# Side-chain swaps in a minibinder against a DUF1772 domain-containing protein

The target was the DUF1772 domain-containing protein from Mizuhopecten yessoensis.

Target sequence: MEKEMVGEICKVSATAFCGLFAGSALGSNYTTMPALMKIEDTSALRVGWKHHFLLGAKMMPCLALGSMLSGGVACYLDNTDAKYYWLAGAGCMAFILPYTKAVMLSDIHKLLKDDVIEERGADWVRENINTWDKRHFVRSMASTVGFGIFLYALYNRK

Starting binder sequence: MIDYLLSLSPDELLELFEEIMFPLFVWLYGDEDFDIDEFLEEVWGDTPRGRRLIRRFRRRRRR

A model of the two together, with the target as the first chain:
């Protein structure tokens, strides 16, 4: 029936969007940011970080929203106790957005100002880019946990 | 609700998703002391749909 097909599509989509988020986020932590931090010129480092952030700033929330909405629909359409796994995974992805606003946003805004090095110093900027990376790792872990939950639910859906 | 979503074309689904995403994006990155207009142009300004959303957001702020 159409509802069963929609439920299956949403289960796969929730898992796929979550995995794409987790992979991209971990890629940032383990490749992009270590590479950027090798740049000795802090002005060049900050420009690289700014563009890394901006390039991801639309895509990553879209993946998170797509995953949590698909997971929510999968939960709604599931008539078994397994629906709570879909809810839990969607919750992991939903956590990421308020975490970003509450924990990360203020320092992001400071780093985005073009005169940040003149205003706050090169050492402050380098340290705060590193702090951003650590806070981003929390998002990476949350999405990885959600991905594991979705994979378990997907493996056991039959 | 699911029947309504199934009646939408791929372009209509994308438009609906972006209608949800844009206010979420403004909420997520917005702050009283931050110039969100420049930020929105940088992130959303590359597509006609993004520019339309920005124009609508600016119009509502003037009210």
């Amino acid at each position: 029936m159409e509802k069963e097909m929609v439920g299956e599509i949403c289960k796969v989509s929730a898992t796929a969007f979550c995995g794409l988020f987790a992979g991209s986020a971990l890629g940032s932590n383990y490749t992009t940011m270590p590479a950027l931090m090798k740049i000795e010129d802090t002005s060049a480092l900050r420009v690289g970080w700014k563009h890394h952030f901006l390039l991801g700033a639309k895509m990553m929330p879209c993946l998170a929203l797509g995953s949590m909405l698909s997971g929510g629909v999968a939960c709604y359409l599931d008539n078994t106790d397994a629906k709570y796994y879909w809810l839990a995974g969607a919750g992991c992805m939903a956590f990421i957005l308020p975490y970003t606003k509450a924990v990360m946003l203020s320092d992001i805004h400071k780093l985005l100002k073009d005169d940040v090095i003149e205003e706050r110093g090169a050492d402050w900027v380098r340290e705060n880019i590193n702090t951003w990376d650590k806070r981003h790792f929390v998002r990476s872990m949350a999405s990885t946990v959600g991905f594991g939950i979705f994979l378990y639910a997907l493996y056991n859906r039959k | 609700m699911i029947d309504y979503l199934l009646s939408l074309s791929p372009d209509e689904l994308l438009e609906l998703f972006e209608e949800i995403m844009f206010p979420l994006f403004v909420w997520l990155y917005g702050d009283e002391d931050f110039d969100i207009d420049e930020f929105l142009e940088e992130v959303w300004g590359d597509t006609p749909r993004g520019r339309r959303l920005i124009r609508r957001f600016r119009r509502r702020r003037r009210r």

All structures, and all judgements of whether a swap strengthened, weakened or preserved binding, were computed rather than measured.

## 1. I2L+F25L+L28K+F39V

The variant I2L+F25L+L28K+F39V was predicted to bind far worse than the starting binder, which remained the working design. Binder Leu28 had rested against target Pro61, Leu97 and Thr100, and binder Phe39 against target Phe53, Leu54 and Leu112. A charge in the first largely nonpolar patch and a smaller side chain in the second were plausible costs, but the variant could not be placed reliably and no swap was isolated.

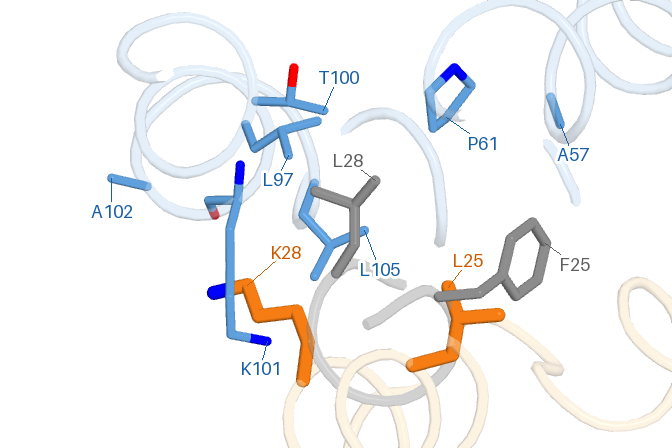
L28K and F25L laid onto the starting pose near target Ala57, Pro61, Leu97 and Thr100, with old side chains gray, new ones orange and target residues blue. The close-ups each come from a single predicted structure, whose polar contacts are dashed; the discussion ignores those that don't recur across predictions.

## 2. I2V+D3Y+L24Q+F39Q

Predicted affinity was lower for I2V+D3Y+L24Q+F39Q, and its position on the target was uncertain. Binder Leu24 had touched target Leu65 and Leu97, so here, as at binder position 39, polar glutamine replaced a hydrophobic contact. This may have outweighed any relief from removing binder Asp3 from beside the similarly charged target Glu2.

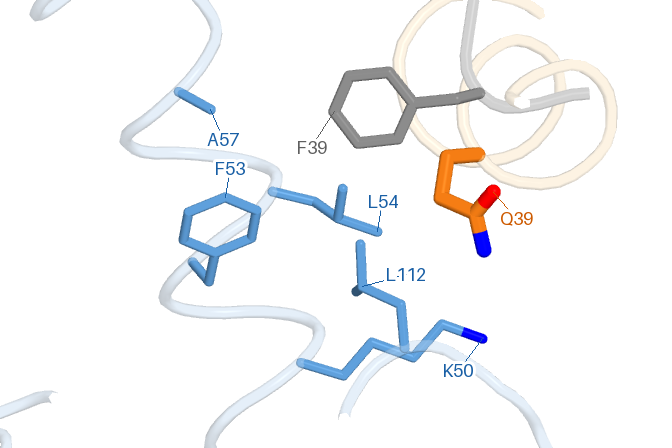
F39Q beside target Phe53, Leu54 and Leu112.

## 3. M21Q+Y29F+E38T+W44Y

The combination M21Q+Y29F+E38T+W44Y was predicted to be deleterious and gave no dependable model of the complex. Phenylalanine lacked the hydroxyl with which binder Tyr29 had hydrogen-bonded to the backbone of target Ala57. Glutamine brought polarity where binder Met21 had met target Pro61, Cys62 and Leu65. Either could have contributed, as could shrinking binder Trp44 beside target Lys58.

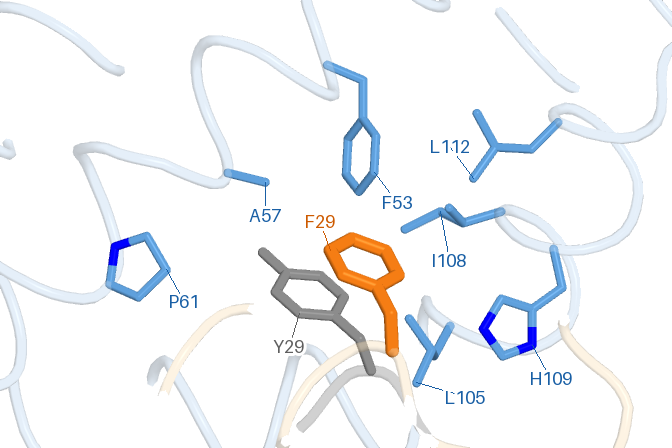
Y29F among target Phe53, Ala57, Leu105 and His109.

## 4. F17Y+I20V+L28I+E42I

With F17Y+I20V+L28I+E42I, the binder was again predicted to bind worse. Its Phe17 had lain against target Cys62 and Leu65, where an added hydroxyl might have lacked a partner, and isoleucine moved the branch point of binder residue 28 closer to the backbone. Without a trustworthy pose, the cause remained unresolved.

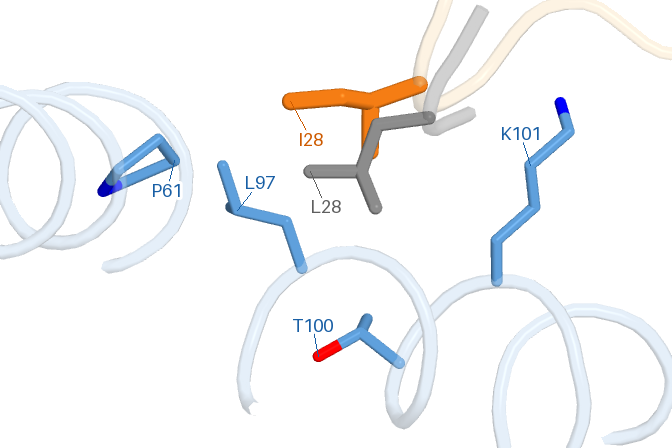
L28I near target Pro61, Leu97, Thr100 and Lys101.

## 5. M21V+F39M

Predicted affinity was higher for M21V+F39M, which became the working design. Binder Val21 retained target Cys62 but did not reach Pro61 or Leu65, while binder Met39 kept target Phe53 and Leu54 and lost Leu112. Both positions stayed hydrophobic, in keeping with the surfaces they faced. The reduced contacts did not explain the gain, however, and neither swap could be credited alone.

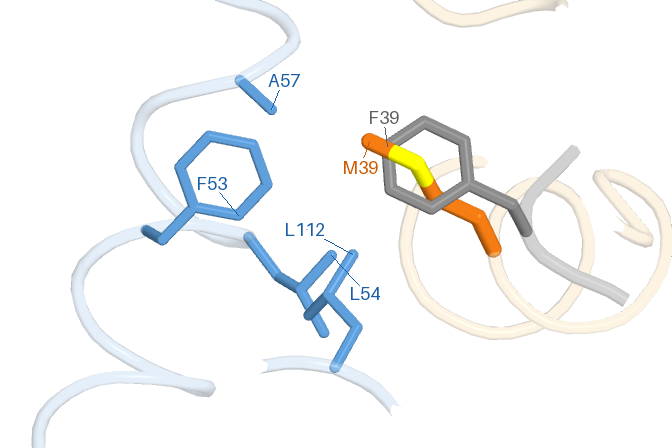
F39M with target Phe53, Leu54, Ala57 and Leu112.

## 6. P23E

The single swap P23E was predicted to be beneficial and was carried forward. Neither residue made lasting contact with the target. Elsewhere, binder Ile2 gained target Tyr76, binder Phe17 gained target Gly66, and binder Glu38 formed a salt bridge with target Lys50, although binder Leu28 left target Pro61. Because proline interrupts helical hydrogen bonding, its removal from the second helix probably helped through the binder's own shape or stability.

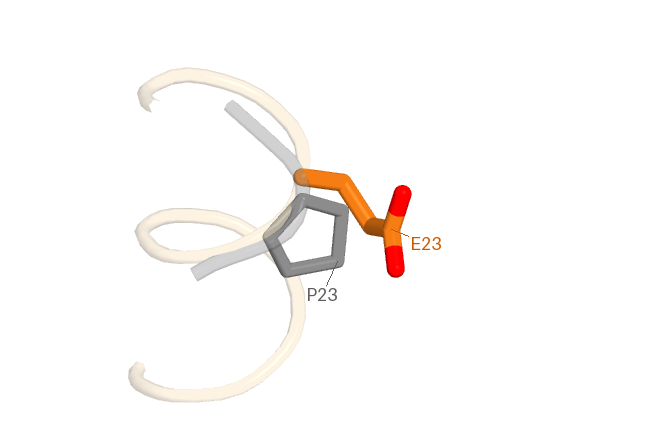
P23E, with no target residue near enough to be drawn.

## 7. L6M

L6M was predicted to be neutral and was not retained. Methionine in the binder's first helix lay against target Val6 just as leucine had, suggesting that either nonpolar side chain could serve.

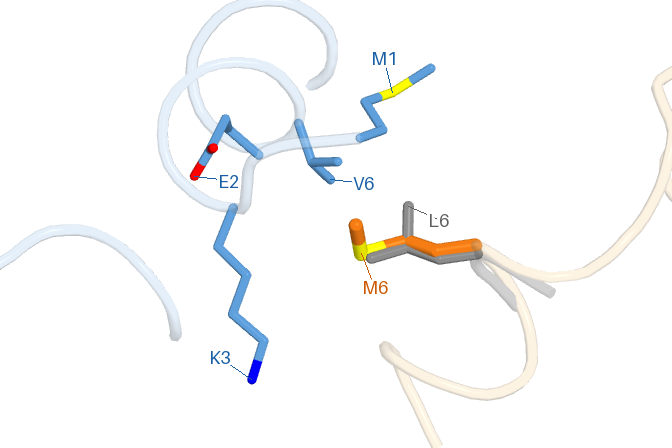
L6M beside target Met1, Glu2, Lys3 and Val6.

## 8. L6M+L28I

The pair L6M+L28I was predicted to bind worse than the working design. Binder residue 28 exchanged target Leu97, Thr100 and Lys101 for Leu105. The binder's loop gained contacts through Asp33 and Phe34, but its Leu24 lost target Leu65 and its Tyr29 lost a backbone hydrogen bond to target His109. Since L6M alone had been neutral, isoleucine was the likelier cause, perhaps by shifting how this version of the helix sat.

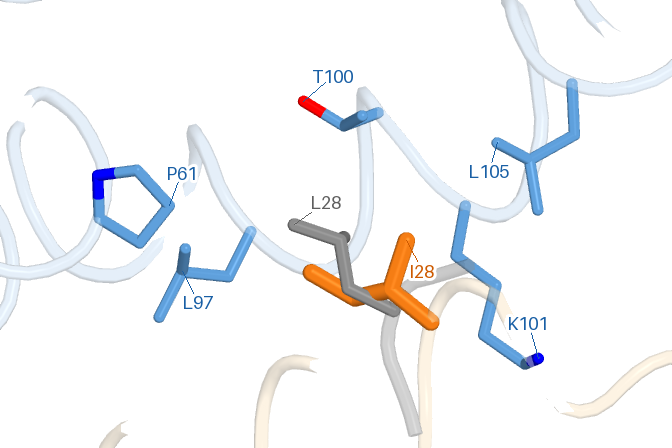
L28I among target Leu97, Thr100, Lys101 and Leu105.

## 9. F17L+E18D+I20L+L28F

Predicted affinity was essentially unchanged by F17L+E18D+I20L+L28F, so the working design stood. Binder Phe28 kept target Leu97, Thr100 and Lys101 and added Leu105. Against this, binder Leu17 missed target Gly66, and the shorter binder Asp18 lost the salt bridge that glutamate had made with target Lys58. Gains and losses may have cancelled.

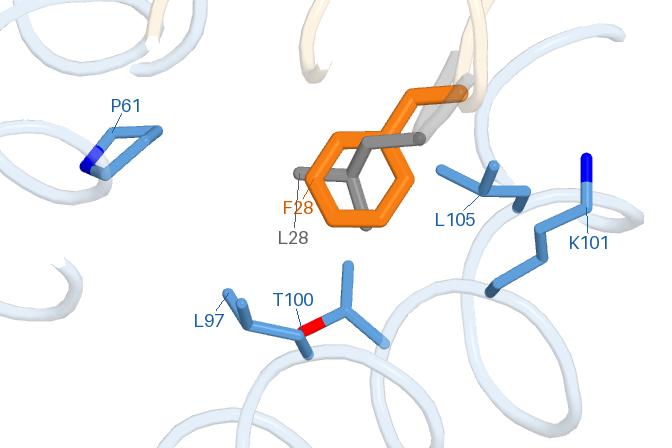
L28F near target Leu97, Thr100, Lys101 and Leu105.

## 10. I20V+Y29V

I20V+Y29V was predicted to be strongly deleterious, and no reliable binding arrangement emerged. Binder Tyr29 had spanned target Phe53, Ala57 and Leu105, a surface that valine was probably too small to cover. Shortening binder Ile20, which had touched target Leu65, could also have contributed.

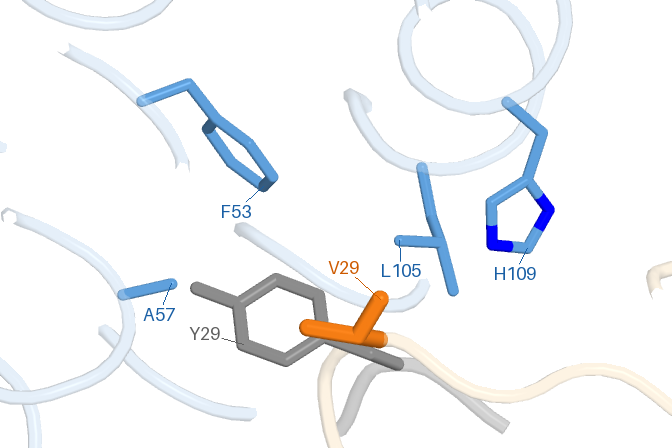
Y29V with target Phe53, Ala57, Leu105 and His109.

## 11. E38A

The E38A variant was predicted to bind about as well as the working design and was not adopted. In the binder's third helix, Glu38 had paired with target Lys50 but also lain near target Asp114. Alanine removed an attraction and a repulsion together, which may explain the balance.

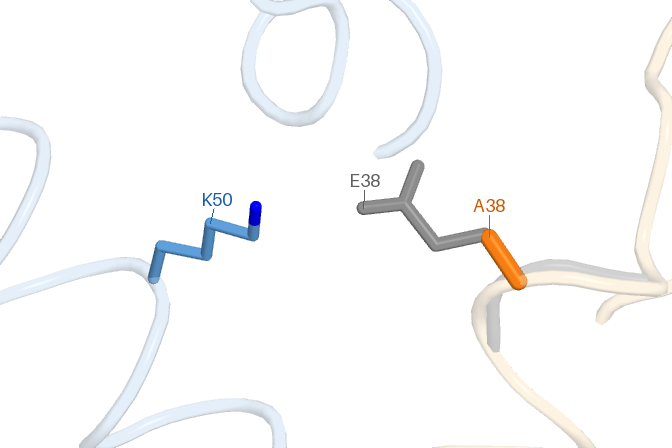
E38A beside target Lys50.

## 12. L28I+M39L

For L28I+M39L, predicted affinity was lower. Binder Ile28 kept the same partners as leucine. Binder Met39 had reached target Phe53, Leu54 and Leu112 in the current working design, whereas Leu39 touched only the last. Flexible methionine may have fitted that patch better than branched leucine, though an effect of Ile28 could not be excluded.

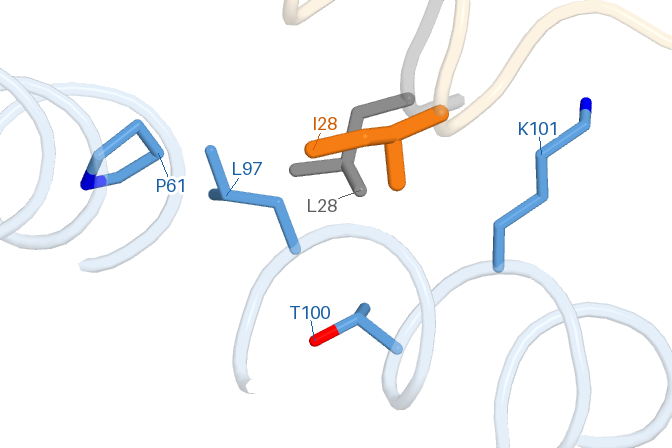
L28I alongside target Pro61, Leu97, Thr100 and Lys101.

## 13. L6M+L24A+L28I+L40A

The variant L6M+L24A+L28I+L40A was predicted to bind better and became the working design. Binder Ala24 gave up target Leu97 and only grazed Leu65, while binder Ile28 held target Leu97, Thr100 and Lys101. New contacts joined binder Phe17 and Ile20 to target Leu69, binder Val21 to target Pro61, and binder Met6 to target Lys3.

Only the two alanines separated this variant from the deleterious L6M+L28I, so together they accounted for the reversal. A smaller binder residue 24 may have let the second helix settle differently, but an indirect effect of position 40, which made no persistent target contact, was also possible.

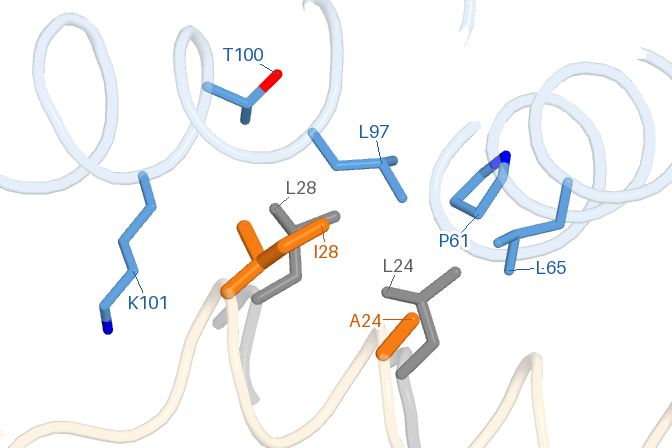
L28I and L24A near target Pro61, Leu65, Leu97, Thr100 and Lys101.

## 14. L14A

L14A left predicted affinity about the same and was not kept. Neither leucine nor alanine at this point in the binder's second helix engaged the target consistently, in line with the neutral result.

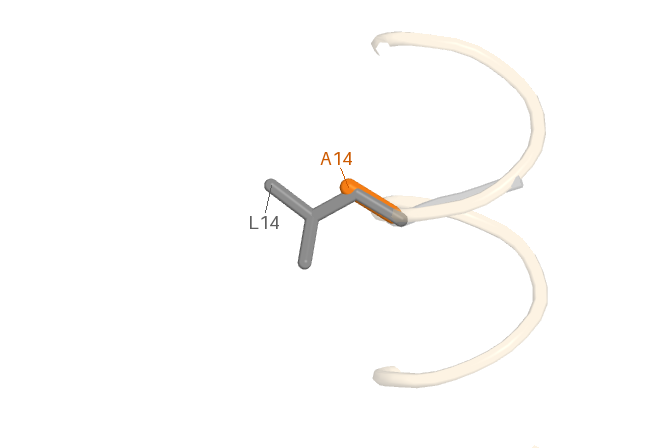
L14A, with no target residue within drawing distance.

## 15. W27E+G30Q

The swaps W27E+G30Q were predicted to be deleterious. Binder Trp27 had covered target Leu97, Pro98 and Lys101, whereas Glu27 kept only the backbone hydrogen bond to that lysine and formed no salt bridge. Binder residue 30 merely brushed the same lysine before and after. Lost aromatic packing was the simplest explanation, although replacing glycine could also have strained the loop.

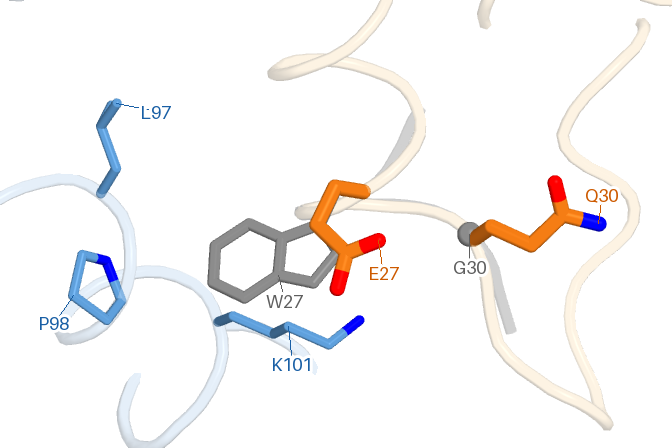
W27E and G30Q beside target Leu97, Pro98 and Lys101.

## 16. I28V+E38A

I28V+E38A gave higher predicted affinity, and both swaps entered the working design. Binder Val28 retained target Leu97, Thr100 and Lys101, while binder Glu38 had by now no stable target contact to lose. The earlier neutrality of E38A hinted that valine mattered, but that comparison involved a different background. The contacts, which included a loss between binder Ile20 and target Leu65, did not explain the gain.

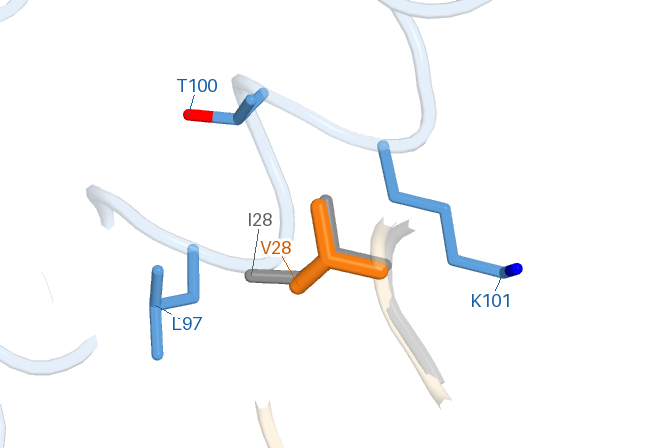
I28V with target Leu97, Thr100 and Lys101.

## 17. I2Y+M6H+Y29N+F34S

Predicted affinity was far lower for I2Y+M6H+Y29N+F34S. Binder Asn29 preserved the backbone hydrogen bond to target His109 but lost the tyrosine's packing against target Phe53, Thr100, Leu105 and Ile108. Binder Ser34 lost target Leu112, binder Tyr2 lost target Val73, and binder His6 moved from target Lys3 and Val6 to Glu2. The surviving hydrogen bond apparently could not compensate for such widespread loss of nonpolar contact.

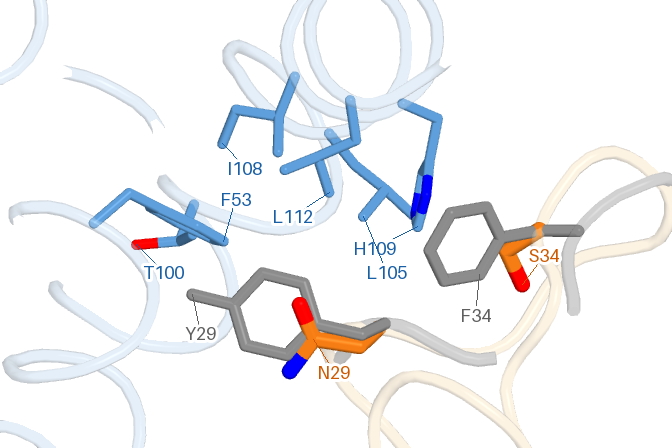
Y29N and F34S among target Phe53, Leu105, Ile108, His109 and Leu112.

## 18. I2T+M6I+F17L+V21L

The variant I2T+M6I+F17L+V21L was predicted to bind much worse and could not be positioned with confidence. Binder Phe17 had covered target Cys62, Leu65, Gly66 and Leu69, with binder Val21 alongside. Shrinking one while enlarging the other may have spoiled the fit, although F17L had appeared in a neutral variant earlier. Threonine also added polarity where binder Ile2 had met target Val73 and Tyr76.

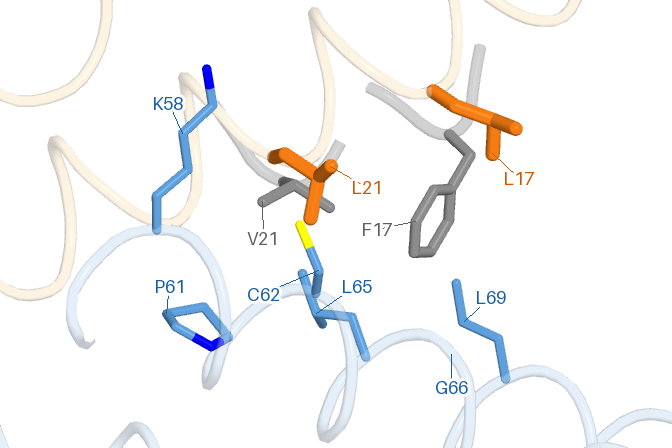
V21L and F17L near target Pro61, Cys62, Leu65, Gly66 and Leu69.

## 19. V28M+V43L

V28M+V43L was predicted to be deleterious. Binder Met28 reached target Pro61 and left Lys101, while binder Val21 lost its own contact with that proline. Binder Leu43 gained a backbone hydrogen bond to target Lys58, but both it and binder Glu42 lost target Leu54. The larger side chains may have displaced their neighbours, though their separate effects were unknown.

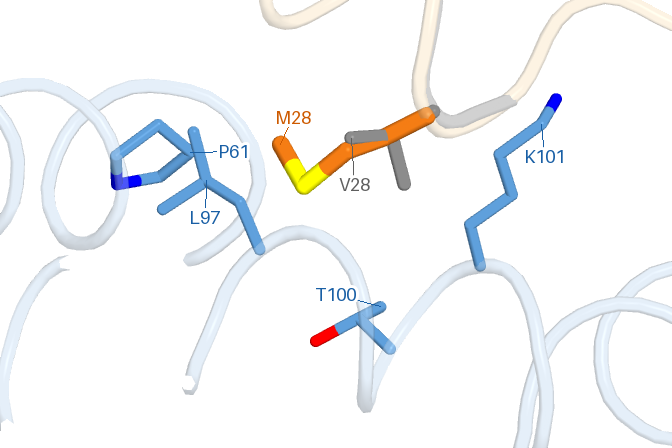
V28M beside target Pro61, Leu97, Thor100 and Lys101.

## The final design and what the predictions favored

The best design was variant 16, which carried L6M+M21V+P23E+L24A+L28V+E38A+F39M+L40A relative to the start. It was predicted to bind far better than the starting binder, with a confidently modelled interface.

Final binder sequence: MIDYLMSLSPDELLELFEEIVFEAFVWVYGDEDFDIDAMAEEVWGDTPRGRRLIRRFRRRRRR

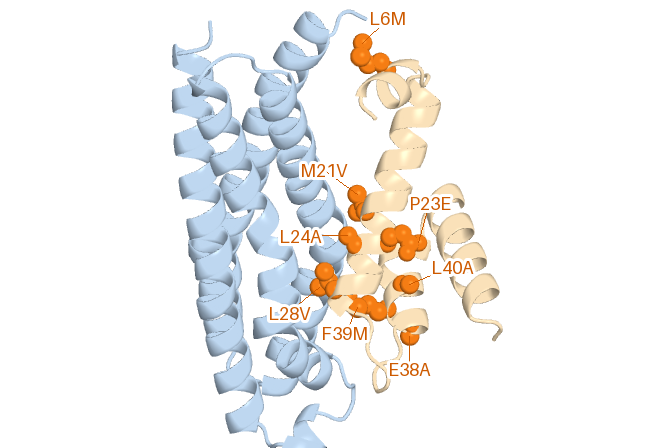
The final complex, with the target pale blue, the binder pale orange and side chains that differ from the start as orange spheres.

The predictions favored a broad, mostly hydrophobic interface built around aromatic residues. Binder Tyr29 lay against target Phe53, Thr100, Leu105 and Ile108, flanked by binder Trp27 on target Pro98 and Lys101 and binder Phe34 on target His109 and Leu112. Binder Phe17, Ile20 and Val21 covered the target helix from Pro61 to Leu69. Binder Met39, Val43 and Trp44 supplied nonpolar surface for the target stretch from Phe53 to Lys58. In the first helix, binder Ile2 met target Val73 and Tyr76, binder Met6 met target Val6, and binder Asp3 formed a salt bridge with target Lys3.

Larger side chains were not consistently preferred. The favored binder combined compact residues at positions 21, 24 and 28 with flexible methionine at 39 and glutamate in place of the helical proline at 23, and the response at 28 depended on the accompanying swaps. Although the evidence came from combined swaps, the predictions argued against replacing binder Tyr29 and against putting polar or charged side chains at binder positions 21, 24, 27, 28, 34 and 39.